# Tuning a nanobody against a GntR family regulator

The nanobody covered a patch of a GntR family transcriptional regulator from Actinomycetes where the N-terminal strand lay beside a helix and its flanking loops. This surface offered exposed backbone, hydrophobic side chains and several polar groups.

Target sequence: MQIVVDHDATEPPYEQVRRQVAAQAADGTLGPGARIPTVRALADTLGLAVNTVAKAYRVLEAEGVVETLGRRGTFIRSRTLTPDASEAAGTAADAYVAQLRRLGLARSEAIRLIEDRWP

Starting nanobody sequence: QVQLVESGGGLVQPGGSLRLSCAASGFSFSKSQMTWVRQAPGKGPEWIATIYISGSPYYDDSTKGRFTISRDNAKNTLYLQMTSLKPEDTALYYCAKFKGYVYNPTPELIAYRGPGTQVTVSS

Computed backbone of the complex, before any changes:
């Protein structure tokens, strides 16, 4: 991910951030599931207030560009998933996790099995 | 007007050390993201390290652990401490600044740079 903020531009800094993340998600530079920096890390780098970057991320999430998974971070969403496809994928993931936990497998083993089987 | 003037280059043996300095003027140094870039003969510019306004450094993998970027906001001076120098580190080293702030910078985004200081690593 590459972001350039010009503090002298008339465009608000949060919109400069939002627009560039959205563009890189749309053109595939940031693929689905790519993790983007924390609000704090990006704000520190760009010389922006935390609330300014937080606003950009909230708008991106509302637009369906990103999703925040708690302490795991913020990730680029798939723009090709319909609501039905997104629900189906979540249901399948829940079933997978439930079965592996029933077998006593750890999270790291669950990830390794997906990586091993993904074509 | 933005001015950047590098110094501290020279001829050094392999394994040696140098400290580069960059005197900055014409802008608010303490509120600026600062970068070191180098260019070897016949090669394109290479990003080396960036230091953020917080003082947090970020390095290219090829020089990580050997080079240290730092800043002194009171003196408006940027530093690059280089150790374990190799012949492939031979280049013209530039202090640089972007027009704005850049996450994950690349050399083509540089808006201002100094004339550079030559570092030559040779036996």
């Amino acid at each position: 991910m590459q972001i350039v903020v010009d503090h002298d531009a008339t465009e608000p800094p949060y919109e400069q951030v939002r627009r560039q993340v959205a563009a890189q998600a749309a053109d595939g530079t940031l693929g689905p599931g790519a993790r983007i920096p924390t609000v704090r890390a990006l704000a520190d780098t760009l010389g922006l207030a935390v609330n300014t970057v937080a606003k950009a991320y909230r708008v991106l999430e509302a637009e369906g560009v990103v999703e925040t998974l708690g302490r795991r971070g913020t990730f680029i969403r798939s723009r090709t998933l319909t609501p039905d496809a997104s629900e189906a994928a979540g249901t399948a993931a829940d079933a997978y996790v439930a079965q592996l936990r029933r077998l006593g497998l750890a999270r790291s083993e669950a990830i390794r099995l997906i990586e091993d089987r993904w074509p | 007007q933005v001015q950047l003037v590098e110094s501290g280059g020279g001829l050094v043996q392999p394994g040696g050390s140098l400290r580069l300095s960059c005197a900055a003027s014409g802008f608010s140094f303490s509120k600026s993201q600062m970068t070191w870039v180098r260019q070897a003969p016949g090669k394109g510019p290479e990003w080396i390290a960036t230091i953020y306004i917080s003082g947090s450094p970020y390095y290219d993998d090829s020089t990580k652990g050997r080079f240290t970027i730092s800043r002194d906001n009171a003196k408006n001076t940027l530093y690059l401490q280089m150790t374990s120098l190799k012949p492939e580190d031979t280049a013209l080293y530039y202090c640089a600044k972007f027009k704005g702030y850049v996450y994950n910078p690349t050399p083509e985004l540089i808006a201002y740079r100094g004339p550079g200081t030559q570092v030559t690593v040779s036996s």

All structures and binding effects described here were predicted by computation, and none was measured. Residues are numbered sequentially along each chain, not by an antibody scheme.

In the starting model, the binder's CDR3 ran along the target strand, with Y101 and Y103 making backbone hydrogen bonds to target V5 and I3. In CDR2, Y52 and S54 met the target helix at T45 and D44. Each round was compared with the baseline, the best design up to that point.

## CDR3 along the strand, CDR2 at the helix

In round 1, Y101->F was favored by the calculation and entered the baseline. Like tyrosine, this CDR3 phenylalanine paired its backbone with target V5 and rested against H7, L46 and G47. The unchanged contacts did not explain the gain, though removing the hydroxyl may have lowered the cost of burying the ring.

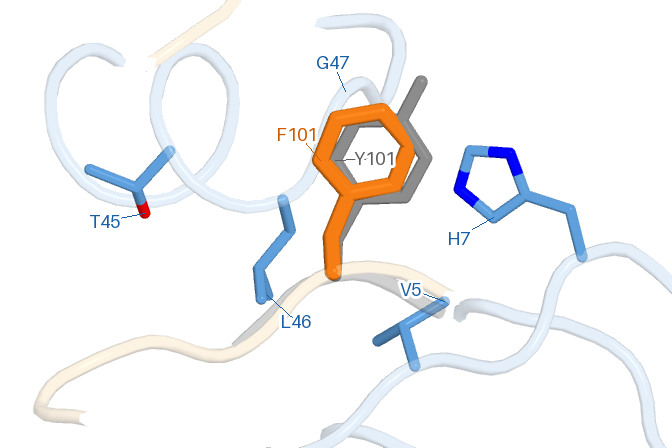
Y101->F beside target V5, H7, L46 and G47, with the old side chain in gray, the new one in orange and target residues in blue. Only one of the repeated predictions is pictured each time, with dashes for its possible hydrogen bonds; the text counts only contacts that most of the models share.

Round 2 combined Y58->L with N104->W, and the calculation strongly disfavored the pair. In the baseline, Y58 of CDR2 only grazed target T45, while N104 of CDR3 hydrogen-bonded to target M1 and Q2. The variant could not be placed reliably. Tryptophan may have been too bulky for the target's N-terminus, but the two effects could not be separated.

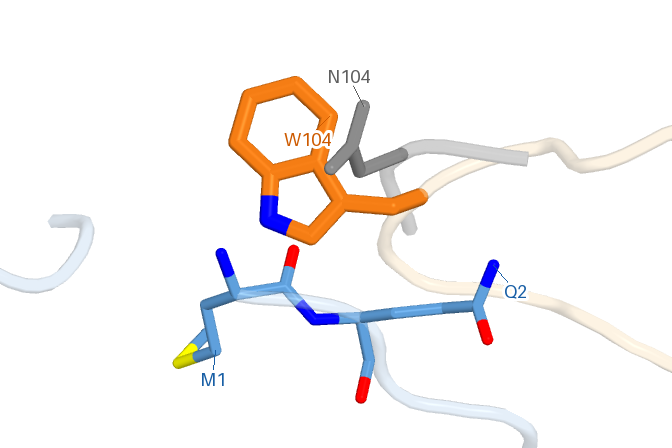
N104->W near target M1 and Q2, with the variant superimposed on the baseline pose.

S56->R and V102->Y, in round 3, were also strongly disfavored. Binder S56 had lightly touched target D44, and V102 had sat against target V4. Both replacements were much larger, so crowding was plausible, although no dependable complex emerged to show it.

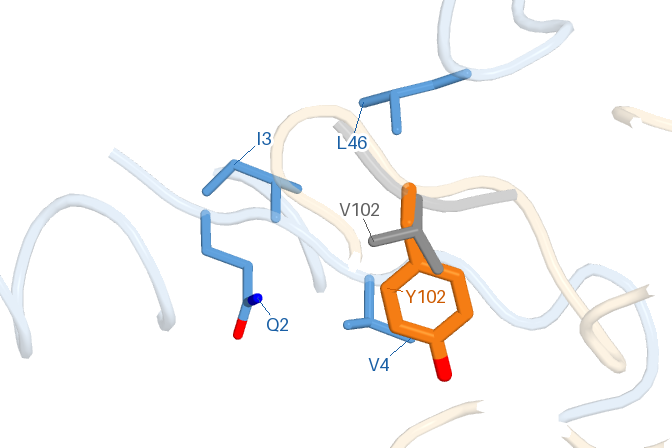
V102->Y overlaid on the baseline pose, beside target Q2, I3, V4 and L46.

Round 4 brought Y52->T and Y103->I, which the calculation disfavored by a wide margin. Binder Y52 had leaned on target T45, while Y103 had reached M1, P37, L42 and T45, bridging the target's N-terminus and helix. Shorter, branched side chains might not span that surface, but the variant's pose was uncertain and neither mutation could be blamed alone.

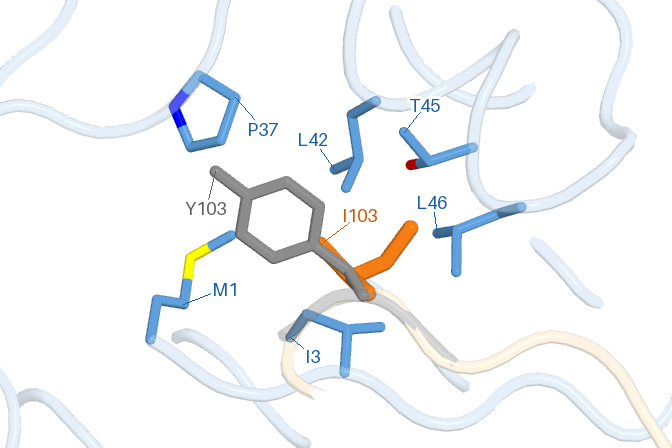
Y103->I overlaid on the baseline pose, among target M1, I3, P37, L42 and T45.

In round 5, Y52->N was strongly favored and joined F101 in the baseline. Where tyrosine had simply lain against target T45, asparagine kept that contact and hydrogen-bonded to both the side chain and backbone of target D44. Binder Q33, in CDR1, also gained a hydrogen bond to the T45 backbone, and binder Y58 gained one to T45. A compact amide probably suited this polar face of the helix and let its neighbors settle closer.

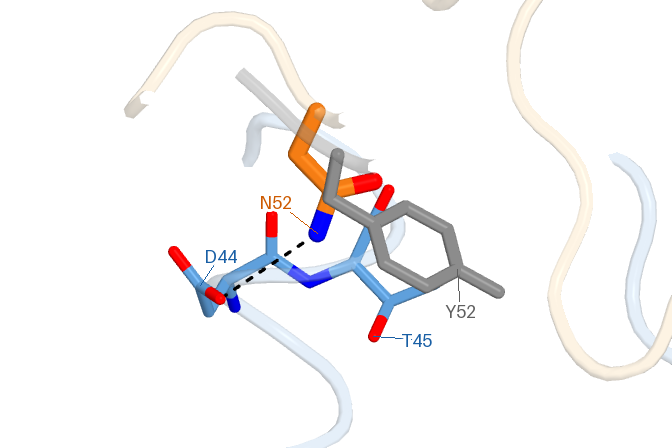
Y52->N beside target D44 and T45.

The calculation strongly disfavored round 6, Y103->L with L109->F. These CDR3 mutations removed the ring lying among target M1, P37, L42 and T45, and enlarged a side chain that had fitted against target Q2 and V4. No trustworthy pose resulted. Together with round 4, this suggested that Y103 was hard to replace, although it was never mutated alone.

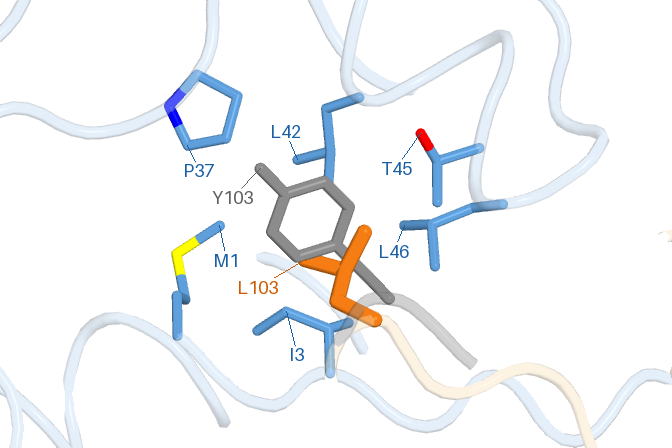
Y103->L among target M1, I3, P37, L42 and T45.

## Polar contacts at the helix and N-terminus

N52->R, in round 7, was neither favored nor disfavored, so asparagine stayed. Arginine lay along target D44 and T45, forming a salt bridge with the first and a hydrogen bond with the second. However, binder S56 lost its hydrogen bond to D44, and binder Y58 lost its bond to T45. The new charge pair may have been offset by these losses nearby.

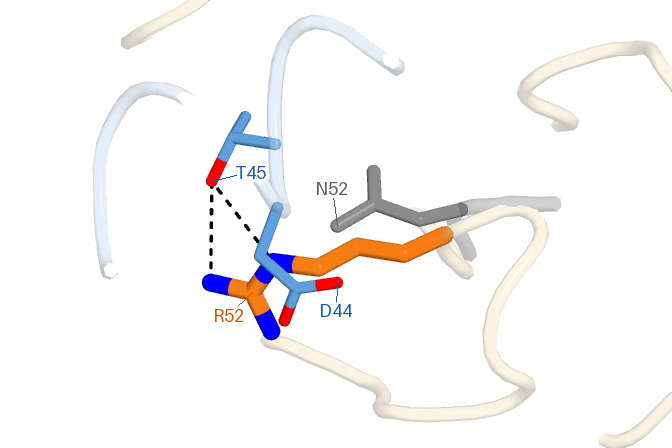
N52->R beside target D44 and T45.

Round 8 paired G100->Y with N104->D and was disfavored. Glycine had scarcely reached target V5 and D6, whereas the new tyrosine lay against V4 and D6. Binder D104 kept the hydrogen bonds to target M1 and Q2 and also pressed on M1. Elsewhere, a hydrogen bond to target T45 shifted from binder Y58 to N52, while Y103 lost target M1 and L109 lost target V4. The added bulk or charge may have unsettled the existing fit of CDR3.

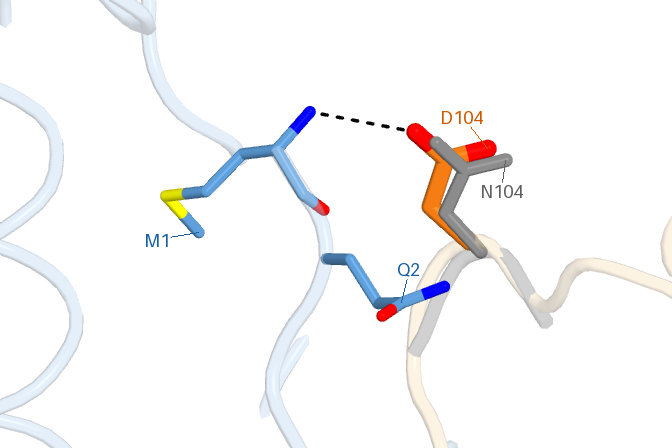
N104->D near target M1 and Q2.

In round 9, the calculation disfavored N52->T with T106->I. Binder T52 touched and hydrogen-bonded to target D44, but lacked asparagine's bond to the D44 backbone and its contact with T45. Binder Y58 also lost its bond to T45. In CDR3, isoleucine had no hydroxyl to maintain the hydrogen bond to target Q2. Either site could have accounted for the decline.

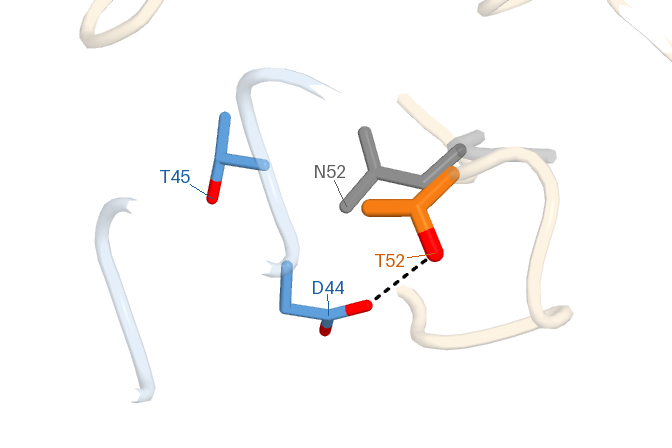
N52->T beside target D44 and T45.

## Between the strand and the end of the helix

F101->L, alone in round 10, was strongly disfavored. Leucine preserved the backbone pairing with target V5 and still touched H7 and L46, but it no longer reached G47, which met binder I53 instead. Hydrogen bonds from binder Q33 to target T45 and from binder N52 to the target D44 side chain disappeared. Since both tyrosine and phenylalanine had reached G47, a broad, flat ring seemed to matter beyond hydrophobicity alone.

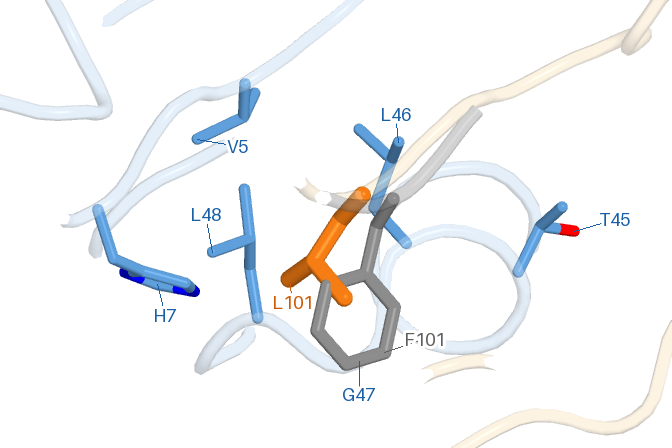
F101->L among target V5, H7, L46 and G47.

## Side chains facing target D44, T45, M1 and Q2

Round 11 introduced N52->H, which the calculation disfavored. Histidine stayed against target T45 but made no hydrogen bonds to D44, and binder Y58 lost its bond to T45. This resembled the starting tyrosine, suggesting that a rigid ring here placed its polar atoms less usefully than asparagine or flexible arginine.

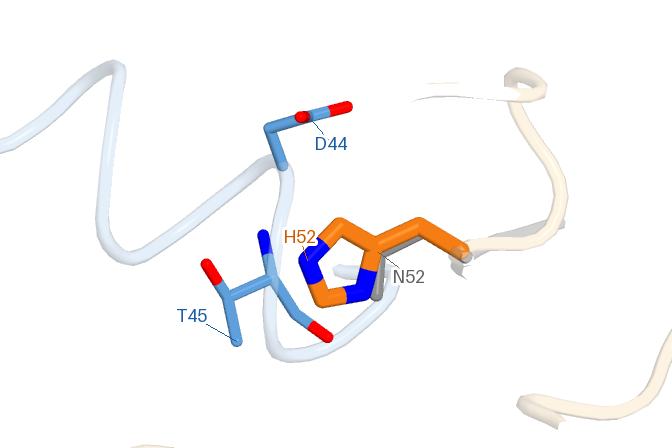
N52->H beside target D44 and T45.

T106->Q was disfavored in round 12. Threonine had hydrogen-bonded to target Q2, whereas glutamine only brushed it, and binder L109 lost contact with target V4. Glutamine is well able to form hydrogen bonds, so the likely problem was its length and geometry.

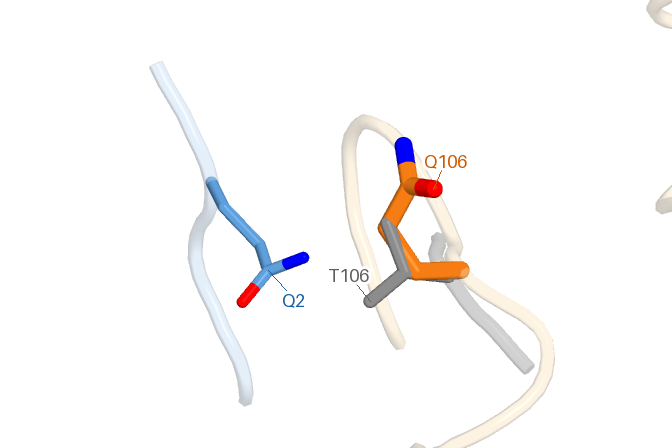
T106->Q near target Q2.

In round 13, the calculation strongly disfavored N104->L. Leucine rested on target M1, and its backbone still bonded to Q2, but the hydrogen bond to the M1 backbone was gone. Because leucine and asparagine have similar shapes, this single mutation pointed to the value of the polar amide.

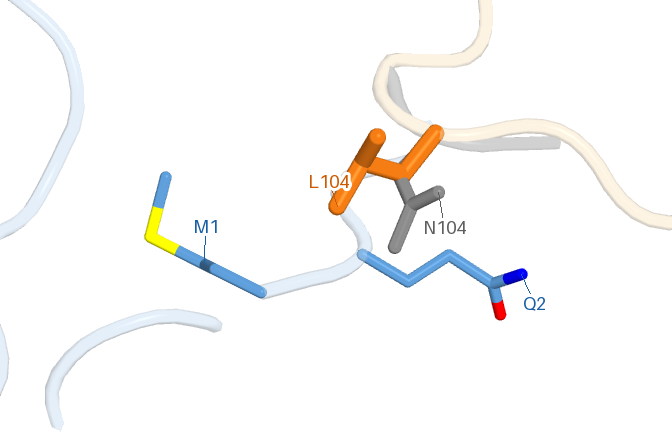
N104->L near target M1 and Q2.

Round 14, N52->Y with Y58->A, was disfavored. The restored tyrosine kept only the contact with target T45, and alanine gave up the hydrogen bonds that Y58 had made to target D44 and T45. Binder Q33 and S56 also lost their bonds to the helix. Reversing round 5 could have explained the result, leaving alanine's own effect unknown.

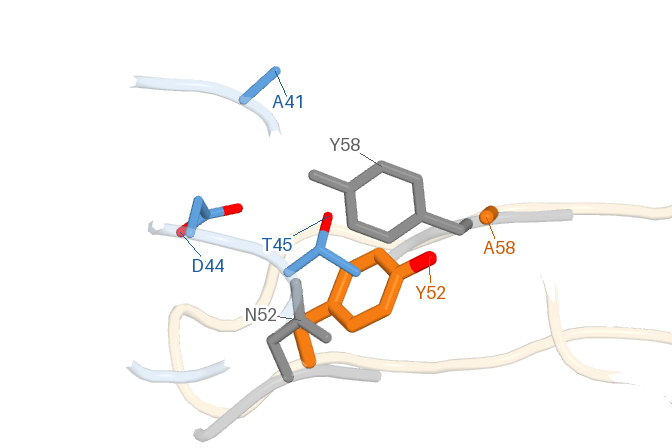
N52->Y and Y58->A beside target A41, D44 and T45.

S54->H and N104->I came together in round 15 and were heavily disfavored. Histidine lost serine's hydrogen bond to target D44 and found no lasting contact. Isoleucine lay against target M1 and Q2 and kept the backbone bond to Q2, but, like leucine, could not bond to the M1 backbone. Binder N52 also lost its packing against target T45, and binder T106 its bond to Q2. Polar contacts thus suffered in both loops, and neither mutation could be singled out.

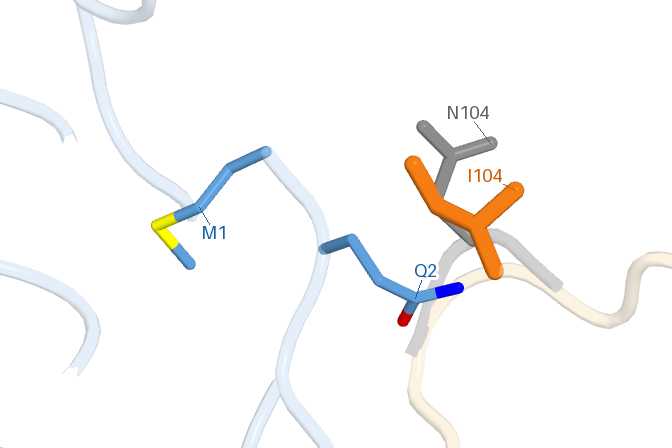
N104->I near target M1 and Q2.

In round 16, P57->A with Y58->T was favored by the calculation and became the baseline. Binder position 57 made no persistent target contact before or after. T58 gave up tyrosine's hydrogen bonds to target D44 and T45, and binder N52 lost its hydrogen bonding to D44. The contacts therefore did not explain the gain. CDR2 may have adopted a less strained shape, through either mutation or both.

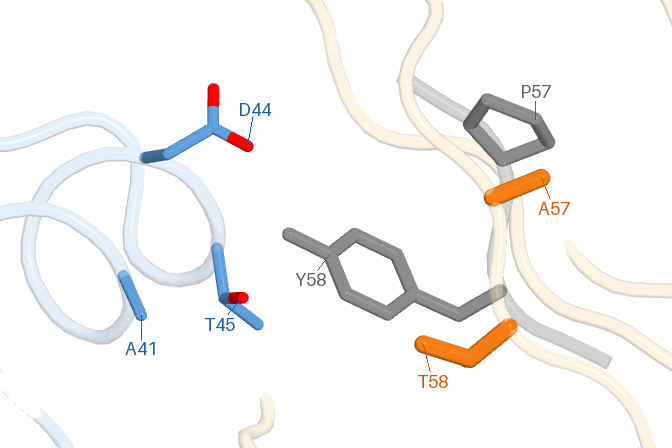
P57->A and Y58->T with target A41, D44 and T45.

## The whole interface

The best design carried Y52->N, P57->A, Y58->T and Y101->F. The calculation strongly favored it over the start and modelled its interface with confidence.

Final nanobody sequence: QVQLVESGGGLVQPGGSLRLSCAASGFSFSKSQMTWVRQAPGKGPEWIATINISGSATYDDSTKGRFTISRDNAKNTLYLQMTSLKPEDTALYYCAKFKGFVYNPTPELIAYRGPGTQVTVSS

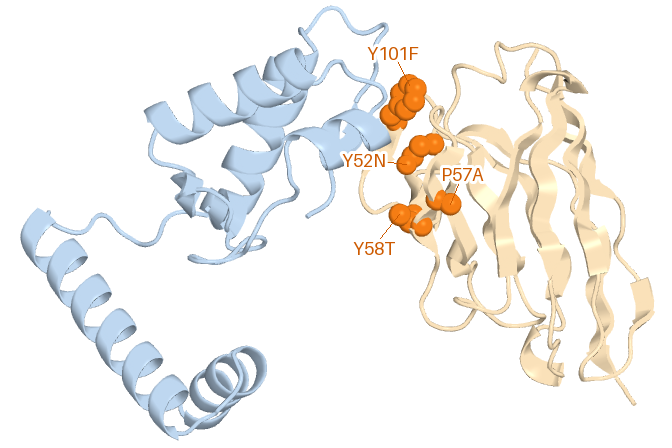
The final complex, with the target in pale blue, the binder in pale orange and side chains that differ from the start as orange spheres.

Along the target strand, the predictions favored a CDR3 that paired its backbone with I3 and V5 and carried aromatic rings at binder positions 101 and 103. Phenylalanine was preferred to tyrosine and leucine at 101, while the case for Y103 rested on paired mutations. Binder V102 and L109 covered target V4 with aliphatic side chains, and binder K99 formed a salt bridge with target D6, though it was never varied. At target M1 and Q2, the preference was for the short polar side chains of binder N104 and T106.

At target D44 and T45, the predictions favored mostly compact polar partners: binder N52, S54 and S56, supported by Q33. Arginine was tolerated at 52, and the hydrogen bonds of Y58 were dispensable when A57 and T58 came together. The changes to avoid, by these predictions, were rings at binder position 52, loss of the ring at 101, hydrophobic residues at 104 and the longer glutamine at 106.